# Fitting a nanobody to a 30 kDa subunit domain

The target is an NADH:ubiquinone oxidoreductase 30 kDa subunit domain-containing protein from Eubacteriales, possibly shown here as a single domain. The site combines its N-terminal segment and strand, an adjacent helix, and a further stretch of strand.

Target sequence: MEPINEIIPIEMDQFLSTVIQFKMDKMRLVQICASRLPAQYELSYCFARELDMWTLRLVVDEDTPVPSITQMYPCAFLQENETAELFGVKIQNIEHDYNSRLYRIDRETPFKEKG

Starting nanobody (VHH): QVQLQESGGGLVQAGGSLRLSCAASGNTSSINVMGWYRQAPGKERELVASIIFGVIRKYADSVKGRFTISRDNAKNTVYLQMNSLKPEDTAVYYCAATTGRPRLGRLDSPDYWQYWGQGTQVTVSS

Modelled complex:
């Protein structure tokens, strides 16, 4: 039987409830990725169970905050901070995130645009 | 063996609302995808709405904003709330389910779905 590897486009209003369900189903968080789109960010949250993978794909406007999933997946802490730092995505409720924790993050990010 | 039983169909005037129910019974523990199809006279069955992993909801473009799929996990029952009904929504509505691992790219294929209900008629008069 072939392993599944599928992308699930998801709206913000279903995002946290889906992550909660994935945690209850004992899926592992594999990776969080971000891509820059015109005036938007594309976030991909890759989850796995056994050999199967499902990626939640969320597209948000540049200034739209995205809720943190660290309450369900504490391991996401570093990946969320890295994503916020490199792309400028606003991720809310990151427990240890101070957005400008280093002034050298002023060199963030060929992926962030300013109006 | 899974059995699906639809209810809630009927006759309604355009602009009105109906709520369809689909109760799953039997060996329901591995059902991960449920959905609603419809078939108008002379047309092929089309996927209307699906619920994946019990939480992720997808809709056909023709019903977005008007229809809502939901699930009562305790009862293995799926609902289709249909608002702002149009004569074009007239069809037999079928509940469908499949077990195992969800494959989102296959939801539009009737062959993907392992279990089907008998259908319930929805008629929207102008």
């Amino acid at each position: 039987m072939e392993p599944i590897n599928e992308i699930i486009p998801i709206e913000m209003d279903q995002f946290l409830s889906t992550v909660i369900q994935f945690k209850m189903d004992k899926m592992r968080l594999v990776q969080i990725c971000a891509s820059r789109l015109p005036a938007q960010y594309e976030l991909s949250y890759c989850f796995a169970r056994e050999l199967d993978m499902w990626t939640l794909r969320l597209v948000v406007d540049e200034d739209t905050p995205v809720p943190s999933i660290t309450q369900m997946y504490p391991c996401a802490f570093l990946q969320e901070n890295e994503t916020a730092e490199l792309f400028g995505v606003k991720i809310q409720n990151i427990e240890h995130d101070y957005n400008s924790r280093l002034y050298r993050i002023d060199r963030e990010t060929p992926f962030k645009e300013k109006g | 063996q899974v059995q699906l039983q639809e209810s809630g169909g009927g006759l309604v005037q355009a602009g009105g609302s109906l709520r369809l129910s689909c109760a799953a019974s039997g060996n329901t523990s591995s059902i991960n995808v449920m959905g609603w199809y419809r078939q108008a006279p002379g047309k092929e069955r089309e996927l209307v709405a699906s619920i994946i992993f019990g939480v992720i909801r997808k809709y056909a473009d023709s019903v977005k904003g008007r229809f809502t799929i939901s699930r009562d996990n305790a009862k293995n029952t799926v609902y289709l709330q249909m608002n702002s009904l149009k004569p074009e929504d007239t069809a037999v509505y079928y509940c469908a389910a499949t077990t195992g691992r969800p494959r989102l790219g296959r939801l539009d294929s009737p062959d993907y779905w392992q279990y089907w209900g008998q259908g319930t008629q929805v008629t929207v008069s102008s």

All structures and binding effects here are computed with a model, and none is measured. Residues are numbered sequentially along each chain, not by an antibody scheme.

At the start, the binder's CDR2 loop lies against the target's helix and first strand, while CDR3 reaches the target's N-terminus, that same strand, and D52 and W54. Every mutation is in the binder. Each design is made from, and compared with, the best one so far, called the working design.

## CDR3 beside the first strand

If we swap in G105S, does the binder hold onto the target any differently?

Prediction: Yes, it holds on better. Glycine at this CDR3 position only grazes target E6, whereas serine hydrogen-bonds to it. Binder R101 also comes to rest against target W54. A small hydroxyl suits an acidic neighbour, and replacing glycine may steady the loop. G105S joins the working design.

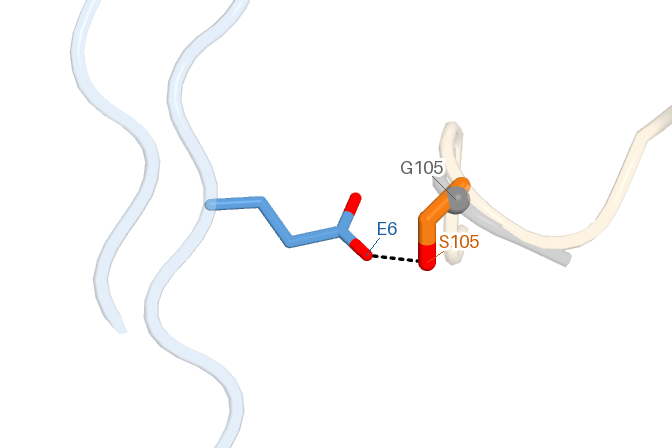
G105S beside target E6, with the old side chain in gray, the new one in orange and target residues in blue. In every panel, a dashed line is a polar contact in that particular model; the text goes by what most predictions agree on, which may be fewer bonds.

## CDR2 and its CDR3 neighbours

Is I56Q/R57F/L104I a gain, a loss or a wash?

Prediction: A large loss. The model finds no reliable binding arrangement. In the working design, binder I56 sits against target I8 and T18, and the backbone of binder R57 bonds to target Q14. Binder L104 touches target I8 and makes a backbone hydrogen bond to target E6. Polar glutamine may fit poorly against I8, but three simultaneous changes leave the cause open.

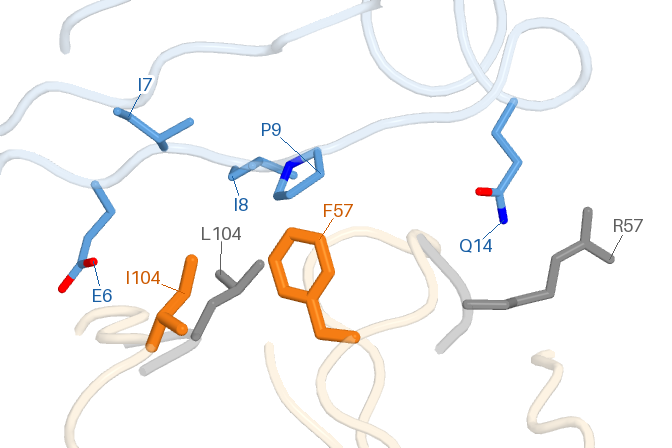
L104I and R57F, with target E6, I7, I8, P9 and Q14.

Does V55A damage binding to the target?

Prediction: It does; binding suffers. Binder V55 in CDR2 leans on T18 and Q21 of the target helix. Alanine still reaches both, but with two fewer carbons it probably fills the space less well. Elsewhere, binder R103 gains a hydrogen bond to the backbone of target E2, and binder R101 leaves target W54. Valine stays.

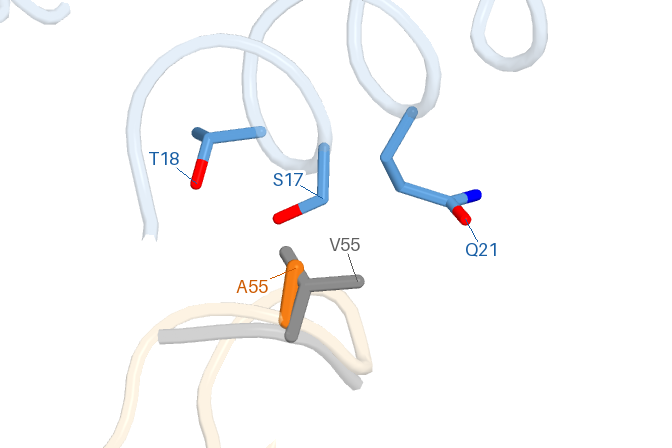
V55A with target S17, T18 and Q21.

How does V55I/K58R/R101H change binding?

Prediction: It erodes binding severely, leaving no trustworthy model of the complex. Besides the helix contact at binder V55, these mutations affect binder K58, which bonds to the backbone of target P9, and binder R101. That arginine lies against target M1, I4, D52 and W54, bonds to the E2 backbone and forms a salt bridge with D52. Histidine is shorter and mostly uncharged, so it is a plausible culprit, though it is not tested alone.

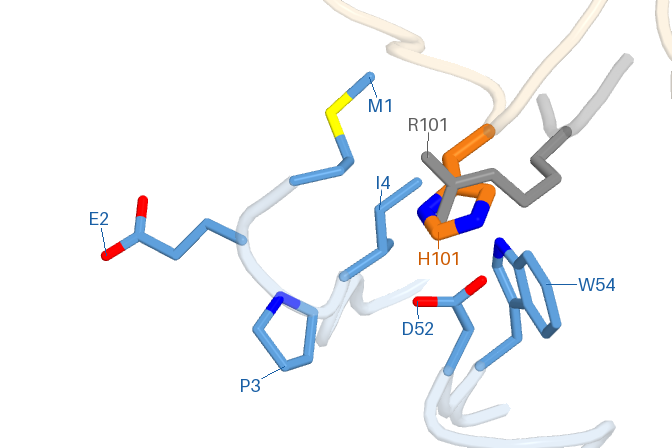
R101H with target M1, E2, P3, I4, D52 and W54.

Might F53M be expected to bind more poorly?

Prediction: Yes, far poorer binding is expected, and the model cannot place the binder with confidence. Binder F53 in CDR2 nestles among target F22, M27 and W54. Methionine is also hydrophobic, but it is flexible and has no flat ring. This largely aromatic patch appears to need shape as well as a nonpolar surface.

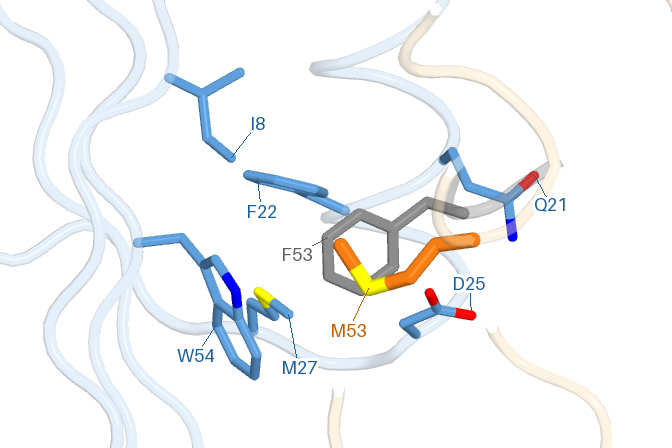
F53M with target I8, Q21, F22, D25, M27 and W54.

With P102K swapped in, does the binder's grip change?

Prediction: Yes, it loses much of its hold. Binder P102 in CDR3 rests on target W54 and hydrogen-bonds to it through the backbone. Lysine does neither and only brushes target E6. Binder R101 stops packing against target D52 and W54, and binder K58 loses its bond to target P9, although binder F53 picks up target I8. Proline's ring probably holds the loop in a shape that a flexible lysine cannot maintain.

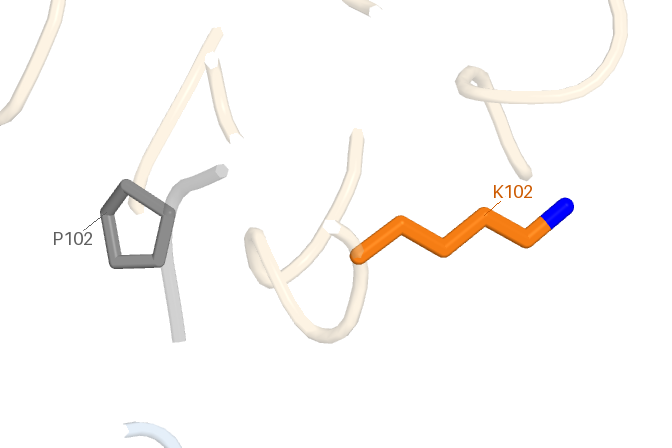
P102K, with the old binder laid onto the new pose and no target residue close enough to be drawn.

A quick check on I56S: gain, loss or wash?

Prediction: A heavy loss, with no dependable docked structure. Binder I56 bridges the target's strand and helix by touching I8 and T18. Serine is too short and polar to be a likely substitute. This mutation alone is enough to undo the modelled interface, which fits the earlier result for the design containing I56Q.

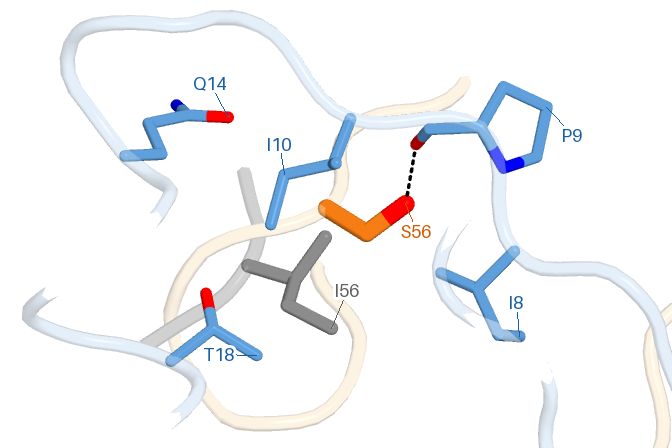
I56S with target I8, P9, I10, Q14 and T18.

Is P102I harmful to binding?

Prediction: It is; binding suffers greatly. Isoleucine makes only glancing contact with target I4 and W54, and the backbone bond to W54 disappears. Binder R101 loses target W54 and binder S105 loses its bond to target E6, while binder L104 newly packs against E6. Since neither a charged nor a hydrophobic residue replaces proline, its backbone geometry seems to be what matters.

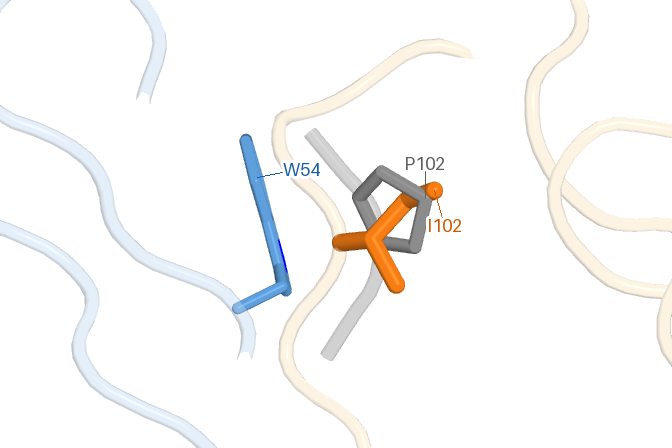
P102I beside target W54.

What does K58F do to binding?

Prediction: It leaves binding about as it is. Binder K58 in CDR2 donates a hydrogen bond to the backbone of target P9. Phenylalanine cannot, and it only skims target I8 and P9. The lysine's bond therefore seems dispensable, perhaps because water competes for it. The working design keeps lysine.

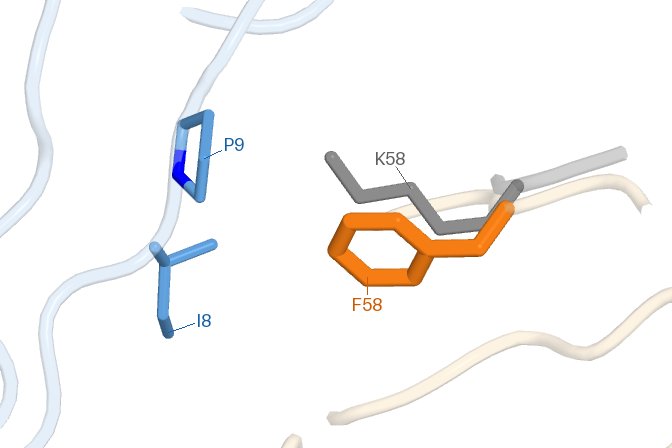
K58F with target I8 and P9.

Should we expect V55H to bind more poorly?

Prediction: Yes, much more poorly, and no convincing complex emerges. Histidine puts a bulky, polar ring where binder V55 meets target T18 and Q21. The space against the helix probably cannot accommodate it.

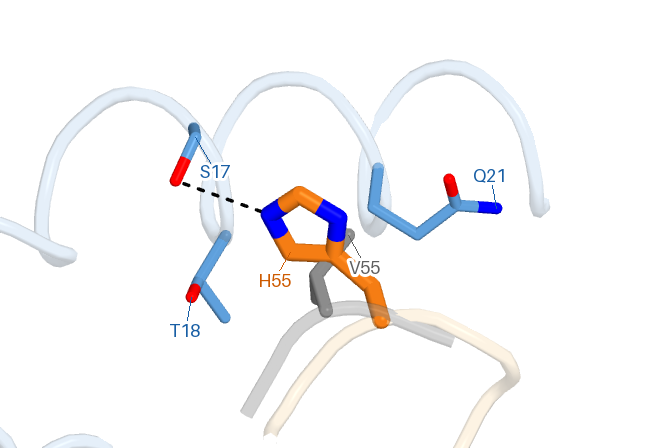
V55H with target S17, T18 and Q21.

If V55N goes in, does the binder hold on any differently?

Prediction: Yes, it loses some hold. Asparagine hydrogen-bonds to target S17 and T18 and lies against S17, but gives up valine's packing on T18 and Q21. Polar groups must shed water to form such bonds, so new bonds need not bring a net benefit. Taken together, the substitutions at binder position 55 suggest a preference for a nonpolar side chain of valine's size.

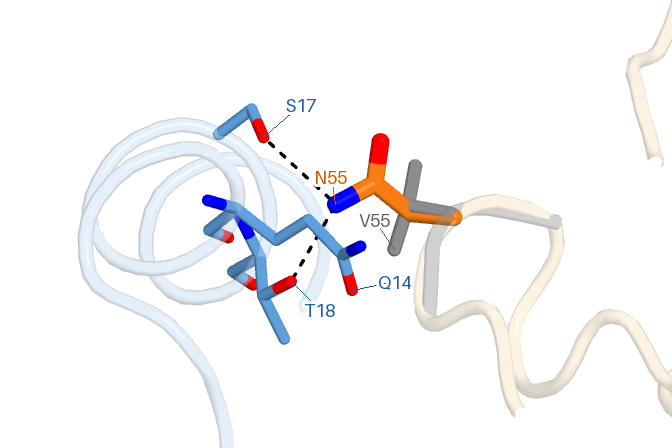
V55N with target Q14, S17 and T18, the old binder laid onto the new pose.

## Along the CDR3 loop

Where does L104Y land: gain, loss or wash?

Prediction: A gain. Tyrosine keeps leucine's backbone bond to target E6 and its contact with target I8, and extends onto target P9. Aromatic rings often stack well against proline, which may explain the benefit. Next door, binder R103 now packs against target E6 and forms a salt bridge with it. Binder K58 loses its bond to target P9, and binder R101 its contact with target W54. L104Y is carried forward alongside G105S.

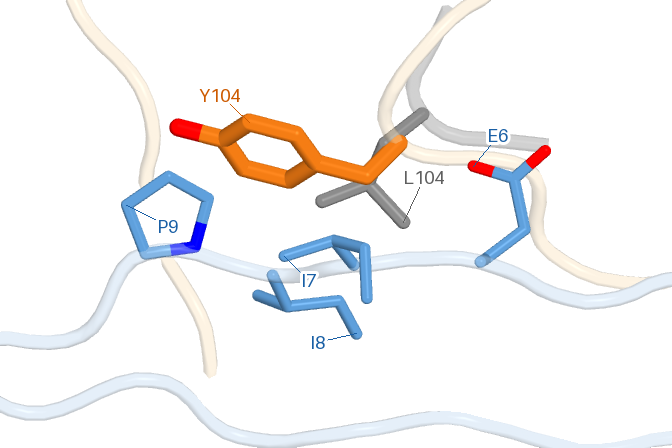
L104Y with target E6, I7, I8 and P9.

Does S109D impair binding?

Prediction: It doesn't; binding is essentially stable. Neither serine nor aspartate at this CDR3 position makes lasting contact with the target, so the added negative charge has no evident partner. The working design is unchanged.

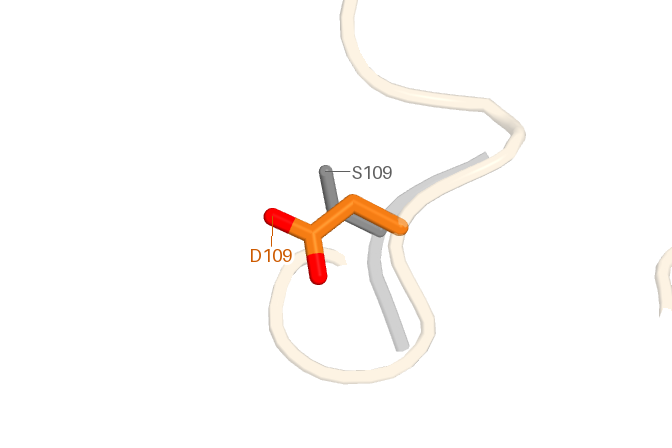
S109D, with no target residue close enough to be drawn.

## Positions across the three loops

How does G54K/R57T/G100R affect binding?

Prediction: It weakens binding. Binder G54 has no regular target contact, and lysine there barely reaches target Q21. Binder T57 hydrogen-bonds to target Q14, which R57 bonded through its backbone. Binder position 100 stays clear of the target as either glycine or arginine. Meanwhile, binder V55 gains a backbone bond to target Q14 but stops packing on Q21. Losing glycine's freedom may reshape CDR2, though no single mutation can be blamed. The set is dropped.

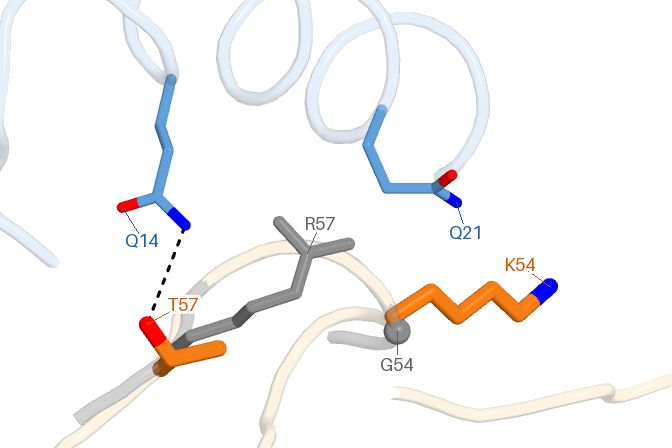
R57T and G54K, with target Q14 and Q21.

Might S29D/K58V/G100R be expected to weaken binding?

Prediction: No; it should bind better. These binder positions lie in CDR1, CDR2 and CDR3 respectively, and none touches the target consistently before or after. The new contacts appear nearby: binder I52 and F53 now meet target I8, and binder I56 reaches target I10. CDR2 may be settling more closely onto this hydrophobic surface, but the contacts do not reveal why, or which mutation is responsible. All three enter the working design.

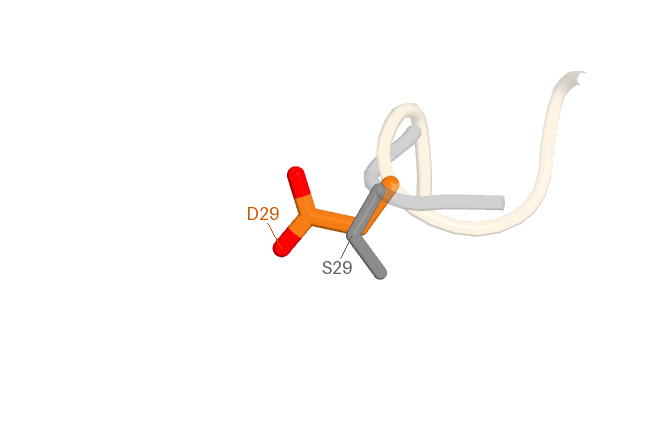
S29D, with no target residue close enough to be drawn.

Does swapping in Q114N alter the binder's hold?

Prediction: Not really; it is much the same as before. The mutation shortens an amide side chain near the end of CDR3, and neither version engages the target. Glutamine stays.

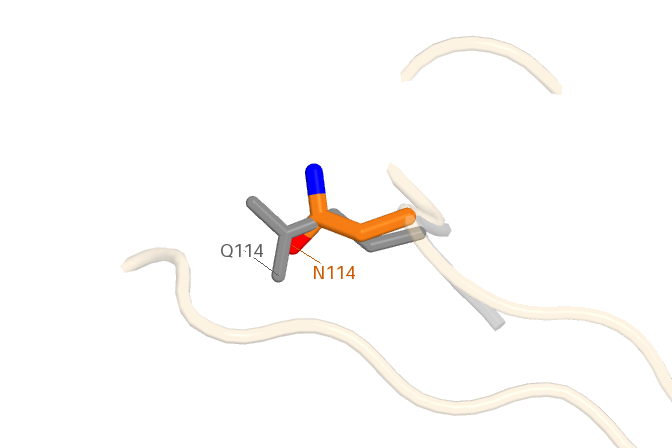
Q114N, with no target residue close enough to be drawn.

## The loops around target I8

Is I52N a gain, a loss or a wash?

Prediction: A large loss. Binder I52 in CDR2 rests on target I8, whereas asparagine keeps no contact with the target. The neighbours loosen too: binder F53 loses target I8, binder V55 loses target T18, and binder I56 loses target I10. Isoleucine appears to support a whole hydrophobic cluster that a polar amide cannot hold together.

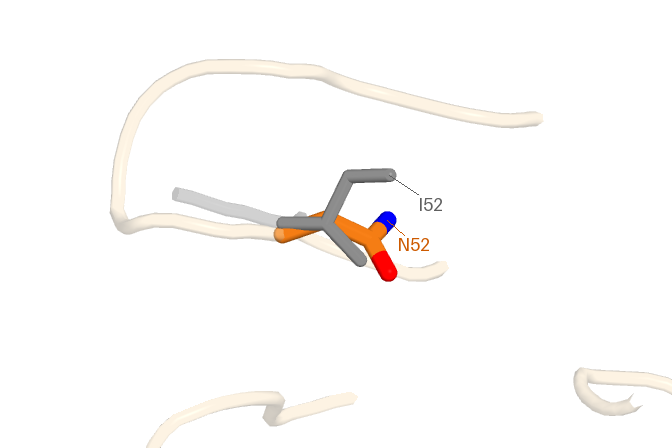
I52N, with the old binder laid onto the new pose and no target residue close enough to be drawn.

Is binding damaged by I52L/F53L/Y104F?

Prediction: It is, and badly. Binder L52 still touches target I8, and binder F104 keeps tyrosine's contacts with target E6, I8 and P9. Binder L53 retains target F22 and W54 but no longer reaches I8 or M27. In CDR3, binder R101 stops packing on target D52, and binder P102 loses its backbone bond to target W54. Losing the ring at position 53 is a plausible cause, given F53M, but the other mutations may contribute. The set is not kept.

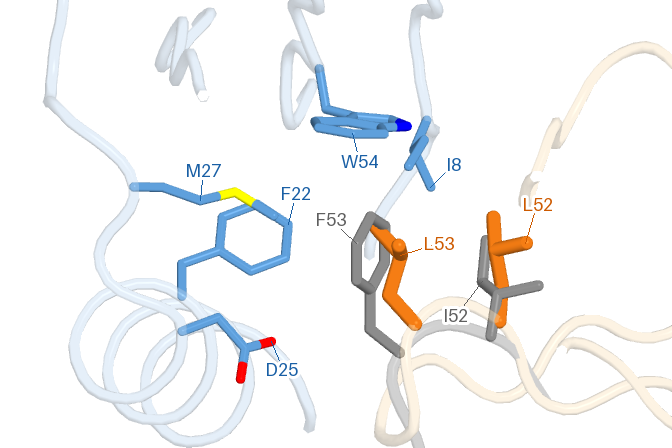
F53L and I52L, with target I8, F22, D25, M27 and W54.

## The whole interface

The best design overall is S29D/K58V/G100R/L104Y/G105S. It is predicted to bind far better than the starting nanobody, and its interface is modelled with confidence.

Final sequence: QVQLQESGGGLVQAGGSLRLSCAASGNTDSINVMGWYRQAPGKERELVASIIFGVIRVYADSVKGRFTISRDNAKNTVYLQMNSLKPEDTAVYYCAATTRRPRYSRLDSPDYWQYWGQGTQVTVSS

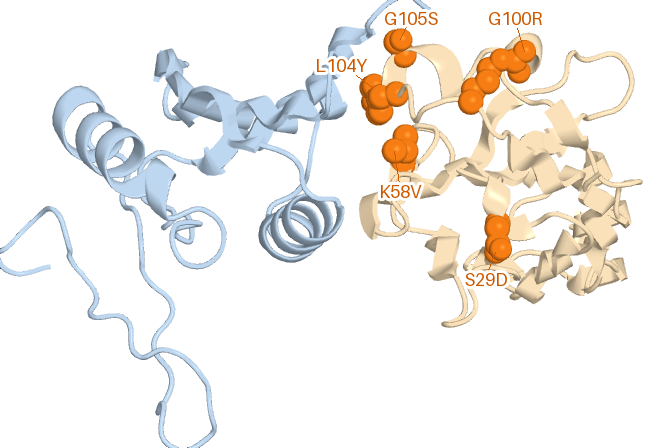
The whole final complex, with the target in pale blue, the binder in pale orange and the side chains that differ from the start as orange spheres.

What does this target want from a binder? The predictions favor a closely fitted hydrophobic CDR2. Binder F53 supplies an aromatic ring for target I8, F22, M27 and W54. Isoleucines at binder positions 52 and 56 gather around target I8, with I56 also covering I10 and T18. A compact valine at binder position 55 meets target T18 and Q21, and the backbone of binder R57 bonds to target Q14.

In CDR3, the predictions favor proline at 102 for the backbone bond to target W54, tyrosine at 104 over target I8 and P9, and serine at 105 bonding to target E6. Binder R101 and R103 form salt bridges with target D52 and E6 respectively, though neither arginine is tested alone. Binder positions 58, 109 and 114 appear more tolerant.

The predictions argue against polar residues at binder positions 52, 55 and 56, against shrinking or enlarging V55, and against giving up the rings of F53 or P102. Even substitutions that stay hydrophobic can weaken the modelled binding when their shape differs.